# Antibody Fv designs against bacterial holo-[acyl-carrier-protein] synthase

Target, holo-[acyl-carrier-protein] synthase: MEGHRAALGGMMVGVDLIEVKRIKEAVVRFGERFLGRVFTPEERAYCLKKPDPYPSLAARWAAKEAFMKAVGTRWGKGIQWTDIEVTLKDGKPHLVLRGRALEVSRRRQAEVSLSHTRSYAVAVVLVTF

Starting Fv, with heavy (HC) and light (LC) chains each numbered sequentially: VH: EVQLVESGGGLIQPGGSLRLSCAASGLTLDEWGIHWVRQAPGKGLEWVSVLFGKGRTKYADSVKGRFTISRNNSKNTLYLQMNSLRAEDTAIYYCARRYIVTLDSWGQGTLVTVSS VL: DIQMTQSPSSVSASVGDRVTITCRASQGDEYYFAWYQQKPGKAPQLLIYAAKILHSGVPPRFSGSGSGTDFTLTITSLQPEDFASYYCQQYDSGSRFTFGGGTKVEIK

Predicted structure:
């Protein structure tokens, strides 16, 4: 049953939960190097304009991790953090995939939902036909 | 390099009005929150107001209803309109850029004296 | 609102002395805590952020410590350019900065 997985709807899901404190620690320790490595200019512009930027940064981190879980791969395989971008359209988050991330998704549509508190951020990613 | 230059300070009588300007270079005013912070002579720092990059504003209780923060993006200039001035508003007024969660760039300040 | 209690309000010291300044916050955390230096006649400048990380260009004789509500700024060997006022600061995620009352470090 080689096509059995495709016959089950071709849907892949990933979820990631992160402590906001981990993002705070990374920003404090590495500063602009961390921000530039993980977040696109658009993501940084959005998040850093917020009165408290850390929960929104953590949610974008979680979205990228959730995508990696959904497609079943790991960092260090040519996918850059910035290949996976959270954008907003009419206040709703969407994923934009580029480079190797677009290739491993097999150019399928990826959708995201985000939420955070002061202390935690969570993201769910669905990759569908 | 970020630079902020305040102007518009001076001597004014109680009840008067004054508009301060903060000319920015090395950043655009729609990036980060820009804050006004004041310092009465011989006293400490007091936060006054913020204009966030998307236009939302906040004010200290001591100035609410009397002060209005605004900007002109084409001139890259922030303003603080101060109405109904009181003697306790006498201070050096600084504008400062919030970077992440700190005020990492400050102007030189402009002196406002409210006296009869 | 966050209350910031800074002490001492002033200290007289000589070049080479060790100076310690303390700040107590009613609430907040170290990631939103900073120290500023203000030289006479000048604007404040960021000195230390996240309670303990030196801002770019700040000499290593400055250090910060603390977490939660109790924070300390230390100058291990005071230099002539360090005679200034120092302020602690907490950033309230509701967009407000709150400053301590300041510490004036004066030459003895």
């Amino acid at each position: 049953m080689e096509g059995h997985r495709a016959a089950l709807g071709g849907m892949m899901v990933g979820v990631d939960l992160i402590e906001v404190k981990r993002i705070k620690e990374a920003v404090v320790r590495f500063g602009e190097r961390f921000l530039g490595r993980v977040f696109t200019p658009e993501e940084r512009a959005y998040c850093l304009k917020k009165p408290d930027p850390y929960p929104s940064l953590a949610a974008r981190w979680a979205a990228k991790e959730a995508f990696m879980k959904a497609v079943g791969t790991r960092w260090g395989k040519g996918i850059q953090w910035t290949d996976i971008e959270v954008t907003l359209k009419d206040g709703k988050p969407h994923l934009v995939l580029r480079g190797r991330a677009l290739e491993v998704s097999r150019r399928r549509q990826a959708e995201v939902s985000l939420s955070h508190t002061r202390s935690y951020a969570v993201a769910v990613v669905l990759v569908t036909f | 390099e970020v630079q902020l230059v305040e102007s518009g300070g001076g001597l004014i009588q109680p009840g008067g009005s004054l508009r301060l300007s903060c000319a920015a270079s090395g950043l655009t005013l729609d990036e980060w929150g820009i804050h006004w912070v004041r310092q009465a002579p011989g006293k400490g720092l007091e936060w006054v107001s913020v204009l966030f990059g998307k236009g939302r504003t906040k004010y200290a209780d001591s100035v609410k209803g009397r002060f209005t923060i605004s900007r002109n993006n084409s001139k890259n200039t922030l303003y603080l309109q101060m109405n109904s001035l009181r003697a306790e508003d006498t201070a050096i007024y600084y504008c400062a850029r919030r970077y992440i969660v700190t005020l990492d760039s400050w102007g030189q300040g402009t002196l406002v004296t409210v006296s009869s | 609102d966050i209350q910031m209690t800074q002490s001492p309000s002033s200290v007289s010291a000589s070049v080479g002395d060790r100076v310690t300044i303390t700040c107590r916050a009613s609430q907040g955390d170290e990631y939103y805590f900073a120290w500023y230096q203000q030289k006479p006649g000048k604007a404040p400048q960021l000195l230390i952020y996240a309670a303990k990380i030196l801002h770019s260009g700040v000499p290593p004789r400055f250090s910060g410590s603390g977490s939660g509500t109790d924070f300390t700024l230390t100058i291990t060997s005071l230099q002539p350019e360090d005679f200034a006022s120092y302020y602690c600061q907490q950033y309230d995620s509701g967009s407000r900065f709150t400053f301590g009352g300041g510490t004036k470090v004066e030459i003895k």

All structures and outcomes here are computational predictions, and none has been checked by experiment.

## CDR-L1 and CDR-H2

The first design carries LC Tyr32→Ala, and predicted affinity is far lower than for the starting sequence. This CDR-L1 tyrosine lies against target Lys24, Asp52 and Tyr54 and hydrogen-bonds to Asp52. With alanine, the complex cannot be modelled reliably. A methyl group offers neither the ring's surface nor its hydroxyl, which probably explains the loss.

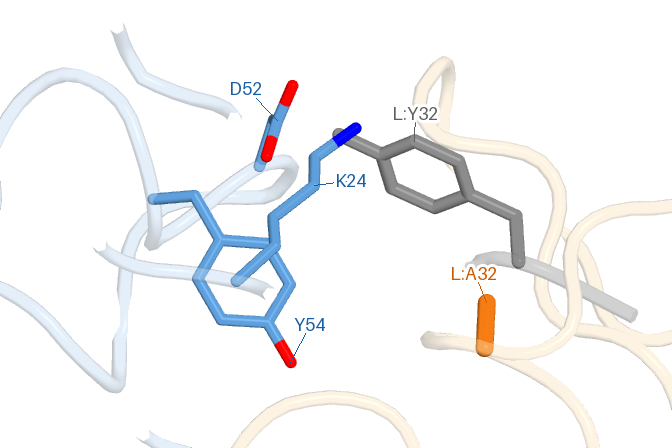
LC Tyr32→Ala near target Lys24, Asp52 and Tyr54, with the old side chain in gray, the new one in orange and target residues in blue. Only one of the repeated predictions is pictured each time, with dashes for its possible hydrogen bonds; the text follows the consensus of the predictions, so the two can differ.

With LC Asp29→Asn/Tyr32→Phe, predicted binding is sharply reduced. Again no dependable binding geometry emerges. Asparagine lacks the charge that lets LC Asp29 form a salt bridge with target Lys24, and phenylalanine lacks the hydroxyl that bonds to target Asp52. Either loss could matter, and this design cannot separate them.

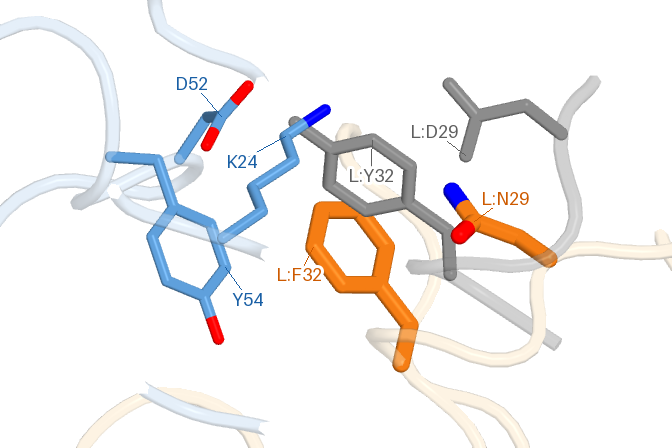
LC Asp29→Asn/Tyr32→Phe, shown with target Lys24, Asp52 and Tyr54.

HC Arg56→Leu/LC Tyr32→Phe is far inferior by the score. In CDR-H2, arginine and leucine both only graze target Pro51. LC Phe32 keeps the ring contacts with target Lys24, Asp52 and Tyr54 but loses the hydrogen bond, and HC Val101 parts from target Tyr54. Since both phenylalanine designs fare poorly, the missing hydroxyl is the likeliest cause, although this substitution is never tested alone.

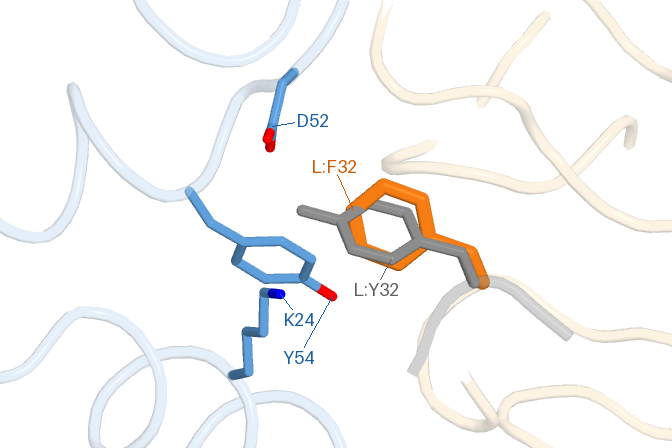
LC Tyr32→Phe beside target Lys24, Asp52 and Tyr54.

## CDR-H3, CDR-H1 and the light-chain contacts with the helices

HC Tyr99→Thr lowers predicted affinity. The tyrosine extends from CDR-H3 to hydrogen-bond with Glu32 on a target helix, whereas threonine makes no lasting contact. Both side chains carry a hydroxyl, so the difference is probably one of reach. The starting sequence remains the parent sequence.

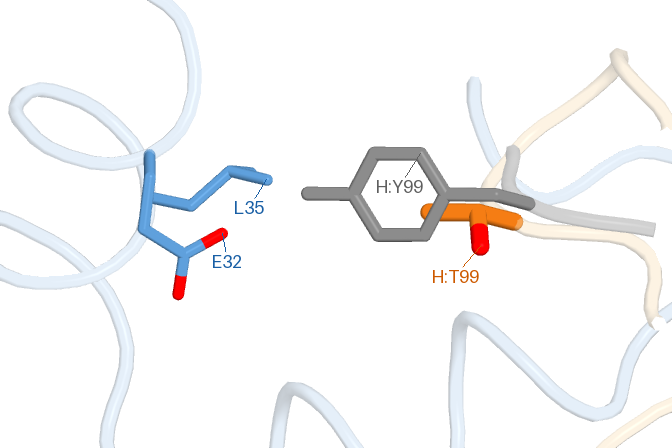
HC Tyr99→Thr with target Glu32 and Leu35.

For HC Gly33→Ala, predicted affinity is higher. Neither residue at this CDR-H1 position touches the target consistently, so direct contacts do not explain the gain. Alanine allows fewer backbone conformations than glycine and may steady the loop or fill a small space within the Fv. The substitution is carried forward, and this design becomes the parent sequence.

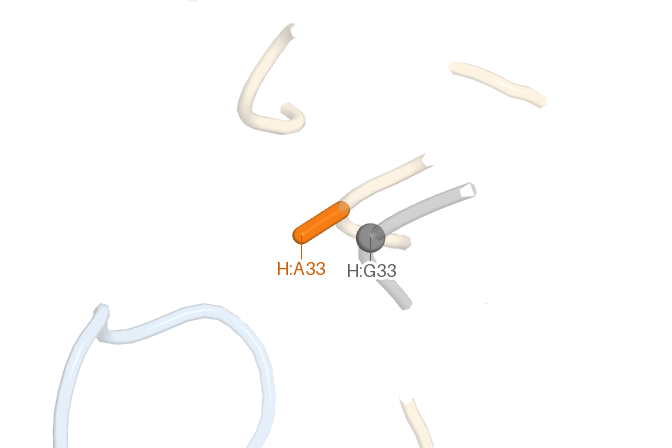
HC Gly33→Ala, with no target residue near enough to be drawn.

Predicted binding is reduced by LC Ile53→Leu. Both side chains rest against target Val28 from CDR-L2, so the contacts give no clear reason. The two are equal in size and similarly hydrophobic, but isoleucine branches closer to the backbone, which may suit this helix surface better.

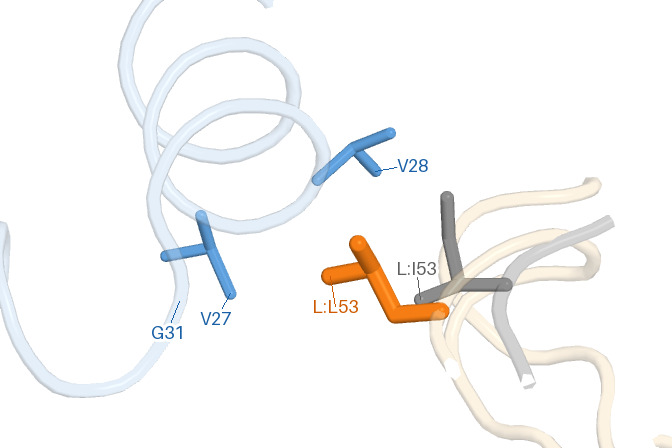
LC Ile53→Leu next to target Val27, Val28 and Gly31.

The design with HC Ile100→Trp/LC Tyr31→Lys has much lower predicted affinity. In the parent sequence, HC Ile100 meets target Tyr54, while LC Tyr31 lies along target Lys21, Lys24, Glu25 and Val28 and hydrogen-bonds to Glu25. The new design yields no trustworthy model of the complex. Tryptophan may be too bulky, and lysine replaces a broad ring with a positive charge near target lysines, but their effects cannot be told apart.

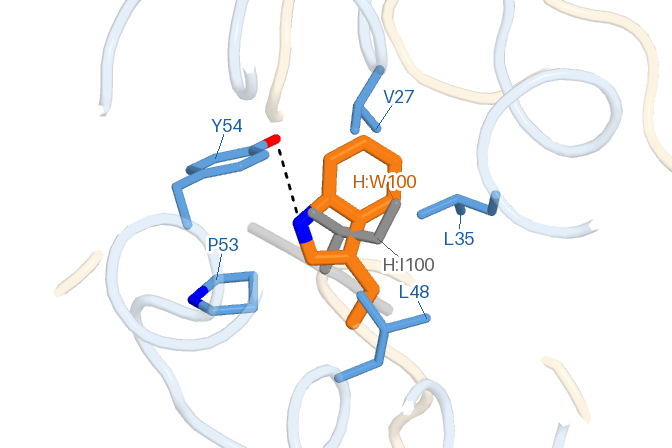
HC Ile100→Trp among target Val27, Leu35, Leu48, Pro53 and Tyr54.

## The heavy chain along target Leu48 to Tyr54

HC Glu31→Asn/Arg98→Lys leaves predicted binding about the same. Asparagine in CDR-H1 contacts target Lys49 just as glutamate does. In CDR-H3, Arg98 hydrogen-bonds to the backbone of target Lys50, and lysine bonds to the backbone of both Lys50 and Pro51. A long, positively charged donor of either kind appears to suit the carbonyls of this loop. The parent sequence is kept.

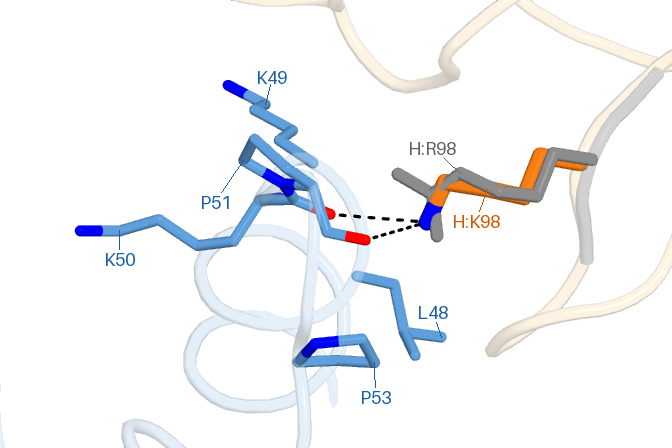
HC Arg98→Lys alongside target Leu48, Lys49, Lys50, Pro51 and Pro53.

Predicted affinity is essentially unchanged with HC Trp32→Tyr. The CDR-H1 tryptophan touches target Leu48, whereas the smaller tyrosine has no stable partner, and neighbouring HC Glu31 loses its contact with target Lys49. These contacts therefore seem to contribute little. The substitution is not retained.

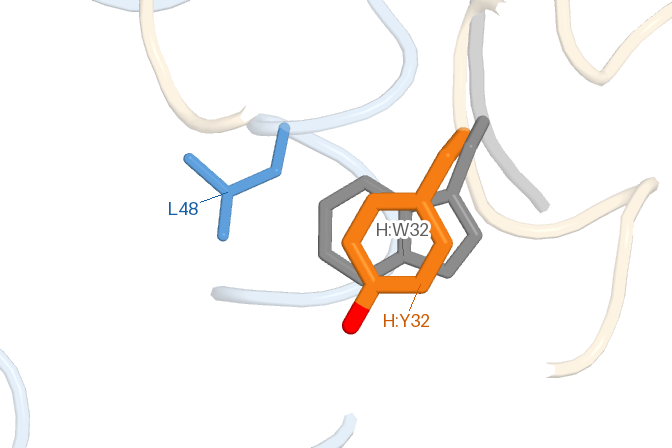
HC Trp32→Tyr near target Leu48.

HC Phe52→Tyr/Ile100→Leu is level with the parent sequence by the score. The CDR-H2 ring stays against target Pro51, a common pairing in which an aromatic face covers the proline ring. At HC position 100, the contact shifts from target Tyr54 to Leu48. One hydrophobic contact may be standing in for another, though opposing effects of the two substitutions are also possible. The parent sequence stays as it is.

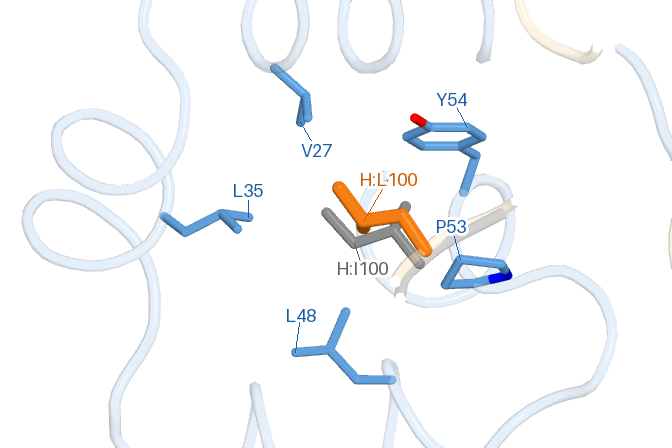
HC Ile100→Leu with target Val27, Leu35, Leu48, Pro53 and Tyr54.

## CDR-L1 and the base of CDR-H3

LC Tyr32→Trp greatly reduces predicted binding. In the current parent sequence, the tyrosine hydrogen-bonds to both target Lys24 and Asp52. Tryptophan still touches these residues and target Tyr54 but makes neither bond. HC Val101 also loses target Tyr54 and LC Tyr31 loses target Lys21, while HC Arg98 gains a backbone hydrogen bond to target Leu48. Together with the alanine and phenylalanine designs, this suggests that the site needs a ring of tyrosine's size with a hydroxyl at its tip.

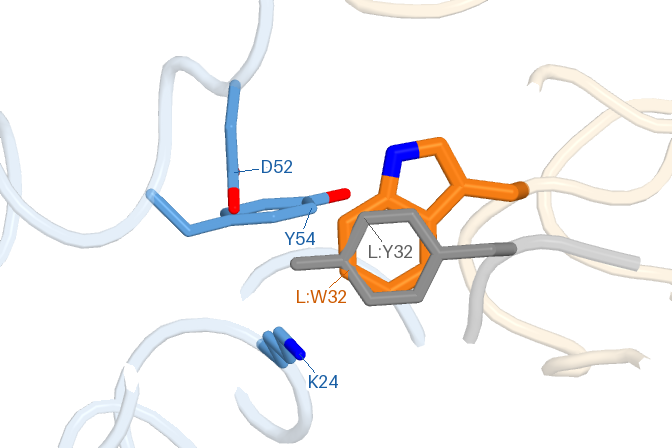
LC Tyr32→Trp against target Lys24, Asp52 and Tyr54.

With LC Tyr31→Asp, predicted affinity falls steeply. Aspartate keeps only the contact with target Lys24, giving up Lys21, Val28 and Glu25, including the hydrogen bond. A new bond from HC Arg98 to the target Leu48 backbone does not compensate. Nearby target lysines might seem to invite an acid, but aspartate is short and may be repelled by target Glu25. As the design with lysine here also fares poorly, the ring's coverage of the helix probably matters more than charge.

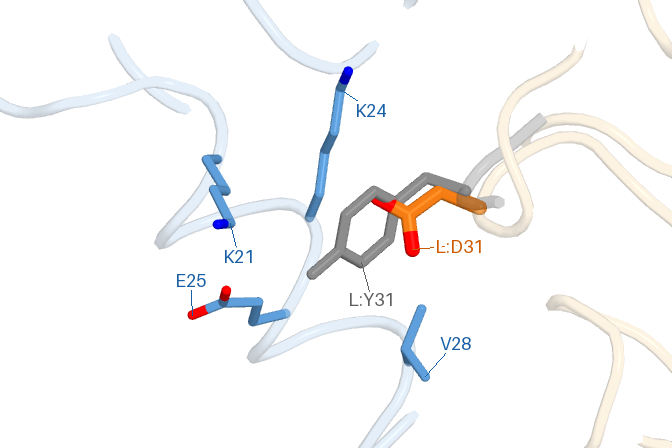
LC Tyr31→Asp facing target Lys21, Lys24, Glu25 and Val28.

HC Arg98→Ile/LC Asp29→Glu proves markedly inferior by the score. LC Glu29 preserves the salt bridge to target Lys24. Isoleucine, however, has no side-chain donor for the target Lys50 backbone and only brushes Lys49, Lys50 and Pro51.

The surrounding contacts shift as well. HC Glu31 gains a salt bridge to target Lys49, HC Trp32 meets the same lysine, and HC Tyr99 reaches target Leu48. Meanwhile, HC Ile100 and Val101 lose target Tyr54, and LC Tyr31 loses target Lys21. Loss of the backbone bond, which lysine preserves, is a plausible cause, although the longer LC side chain may contribute.

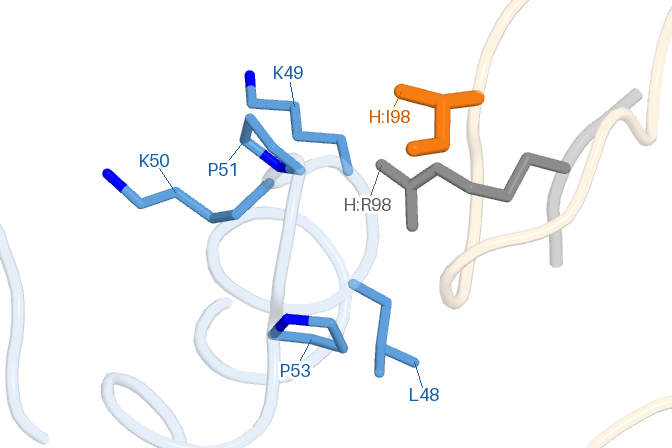
HC Arg98→Ile beside target Leu48, Lys49, Lys50, Pro51 and Pro53.

## The target loop and its flanks

With HC Phe52→Tyr/LC Ser93→Pro, predicted binding is improved. HC Tyr52 keeps the ring contact with target Pro51. In CDR-L3, the parent's serine only grazes target Arg118, whereas proline sits against target Asp52, a contact that serine makes in the starting design. Proline may hold the loop in a shape that favors it. HC Phe52→Tyr brings no net gain in its earlier pairing, which points toward the proline without isolating it. Both substitutions enter the parent sequence.

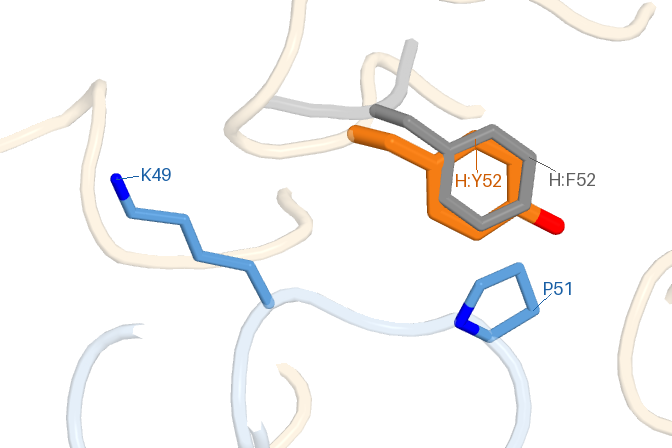
HC Phe52→Tyr near target Lys49 and Pro51.

Predicted affinity is much lower for HC Ile100→Leu/Val101→Thr. Both original CDR-H3 residues lean on target Tyr54. Leucine instead contacts target Leu48 and Pro53, and threonine only skims Pro53 and Tyr54. Because leucine is tolerated in an earlier design, suspicion falls on threonine, which resembles valine in shape but puts a hydroxyl in place of a methyl. The loss may also come from weakening both contacts with target Tyr54 at once.

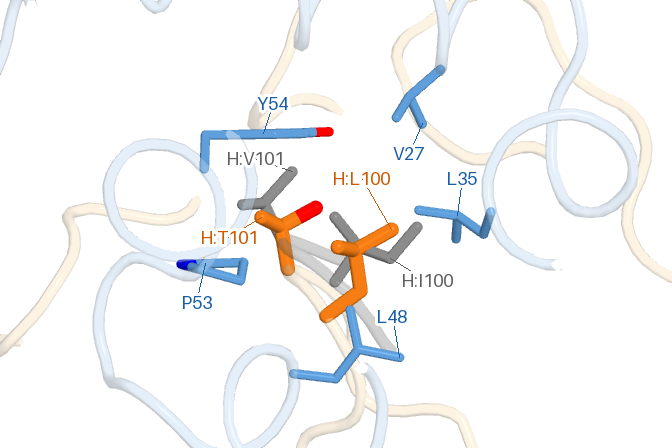
HC Ile100→Leu/Val101→Thr with target Val27, Leu35, Leu48, Pro53 and Tyr54.

HC Glu31→Asn/Trp32→Tyr makes little difference to predicted binding. Asparagine trades a slight touch on target Lys49 for contact with Ala45, and tyrosine takes over the contact with target Leu48. Target Lys49 gains a salt bridge and a backbone hydrogen bond with HC Asp30, plus a backbone-to-backbone bond with HC Gly53. However, HC Arg98 no longer lies against target Pro51, and LC Asp29 loses its salt bridge to target Lys24. The gains and losses appear to cancel, and the substitutions are not retained.

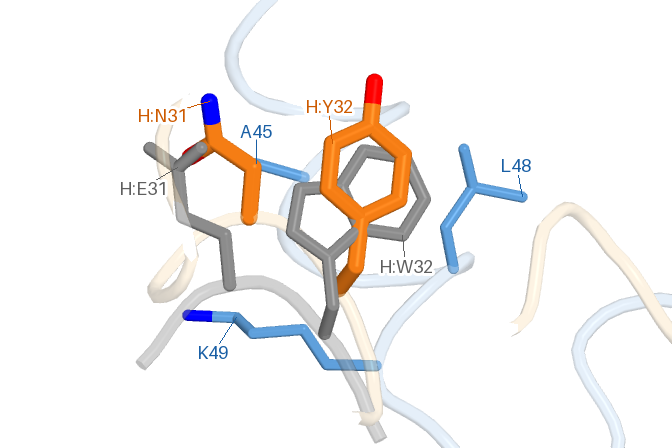
HC Glu31→Asn/Trp32→Tyr near target Ala45, Leu48 and Lys49.

## The complete interface

The best design overall carries HC Gly33→Ala/Phe52→Tyr/LC Ser93→Pro. Its predicted affinity is higher than that of the starting sequence, and its interface is modelled with confidence.

Final Fv: VH: EVQLVESGGGLIQPGGSLRLSCAASGLTLDEWAIHWVRQAPGKGLEWVSVLYGKGRTKYADSVKGRFTISRNNSKNTLYLQMNSLRAEDTAIYYCARRYIVTLDSWGQGTLVTVSS VL: DIQMTQSPSSVSASVGDRVTITCRASQGDEYYFAWYQQKPGKAPQLLIYAAKILHSGVPPRFSGSGSGTDFTLTITSLQPEDFASYYCQQYDPGSRFTFGGGTKVEIK

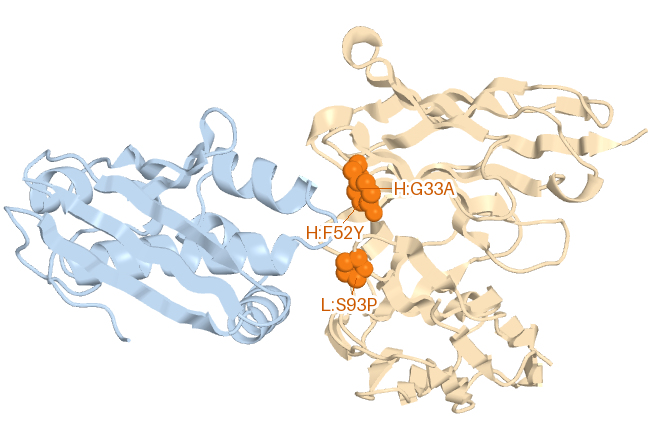
The final complex, with the target in pale blue, the binder in pale orange and side chains that differ from the start as orange spheres.

The predictions favor a binder that covers the target helix from Lys21 to Glu32 while gripping the loop from Lys50 to Asp52. The clearest requirements are tyrosines: LC Tyr31 along the helix at target Glu25, LC Tyr32 between target Lys24 and Asp52, and HC Tyr99 reaching target Glu32. The target loop's backbone suits a long, positively charged donor at HC position 98, while target Pro51 is met by the aromatic rings of HC Tyr52 and LC Tyr91. Compact hydrophobic residues are favored at HC positions 100 and 101 beside target Tyr54, as is isoleucine at LC position 53 against target Val28. LC Asp29 supplies an acid for target Lys24, though its own contribution is not isolated.

The favored additions include HC Ala33 and LC Pro93, the latter tested only with HC Tyr52, and both may act by restraining loops. HC positions 31 and 32 tolerate the replacements tried. The predictions argue against replacing either CDR-L1 tyrosine, even with another aromatic residue at LC position 32, against shortening HC Tyr99, and against leucine at LC position 53. More tentatively, they disfavor removing the donor at HC position 98 or placing a bulky or polar side chain at the CDR-H3 contact with target Tyr54.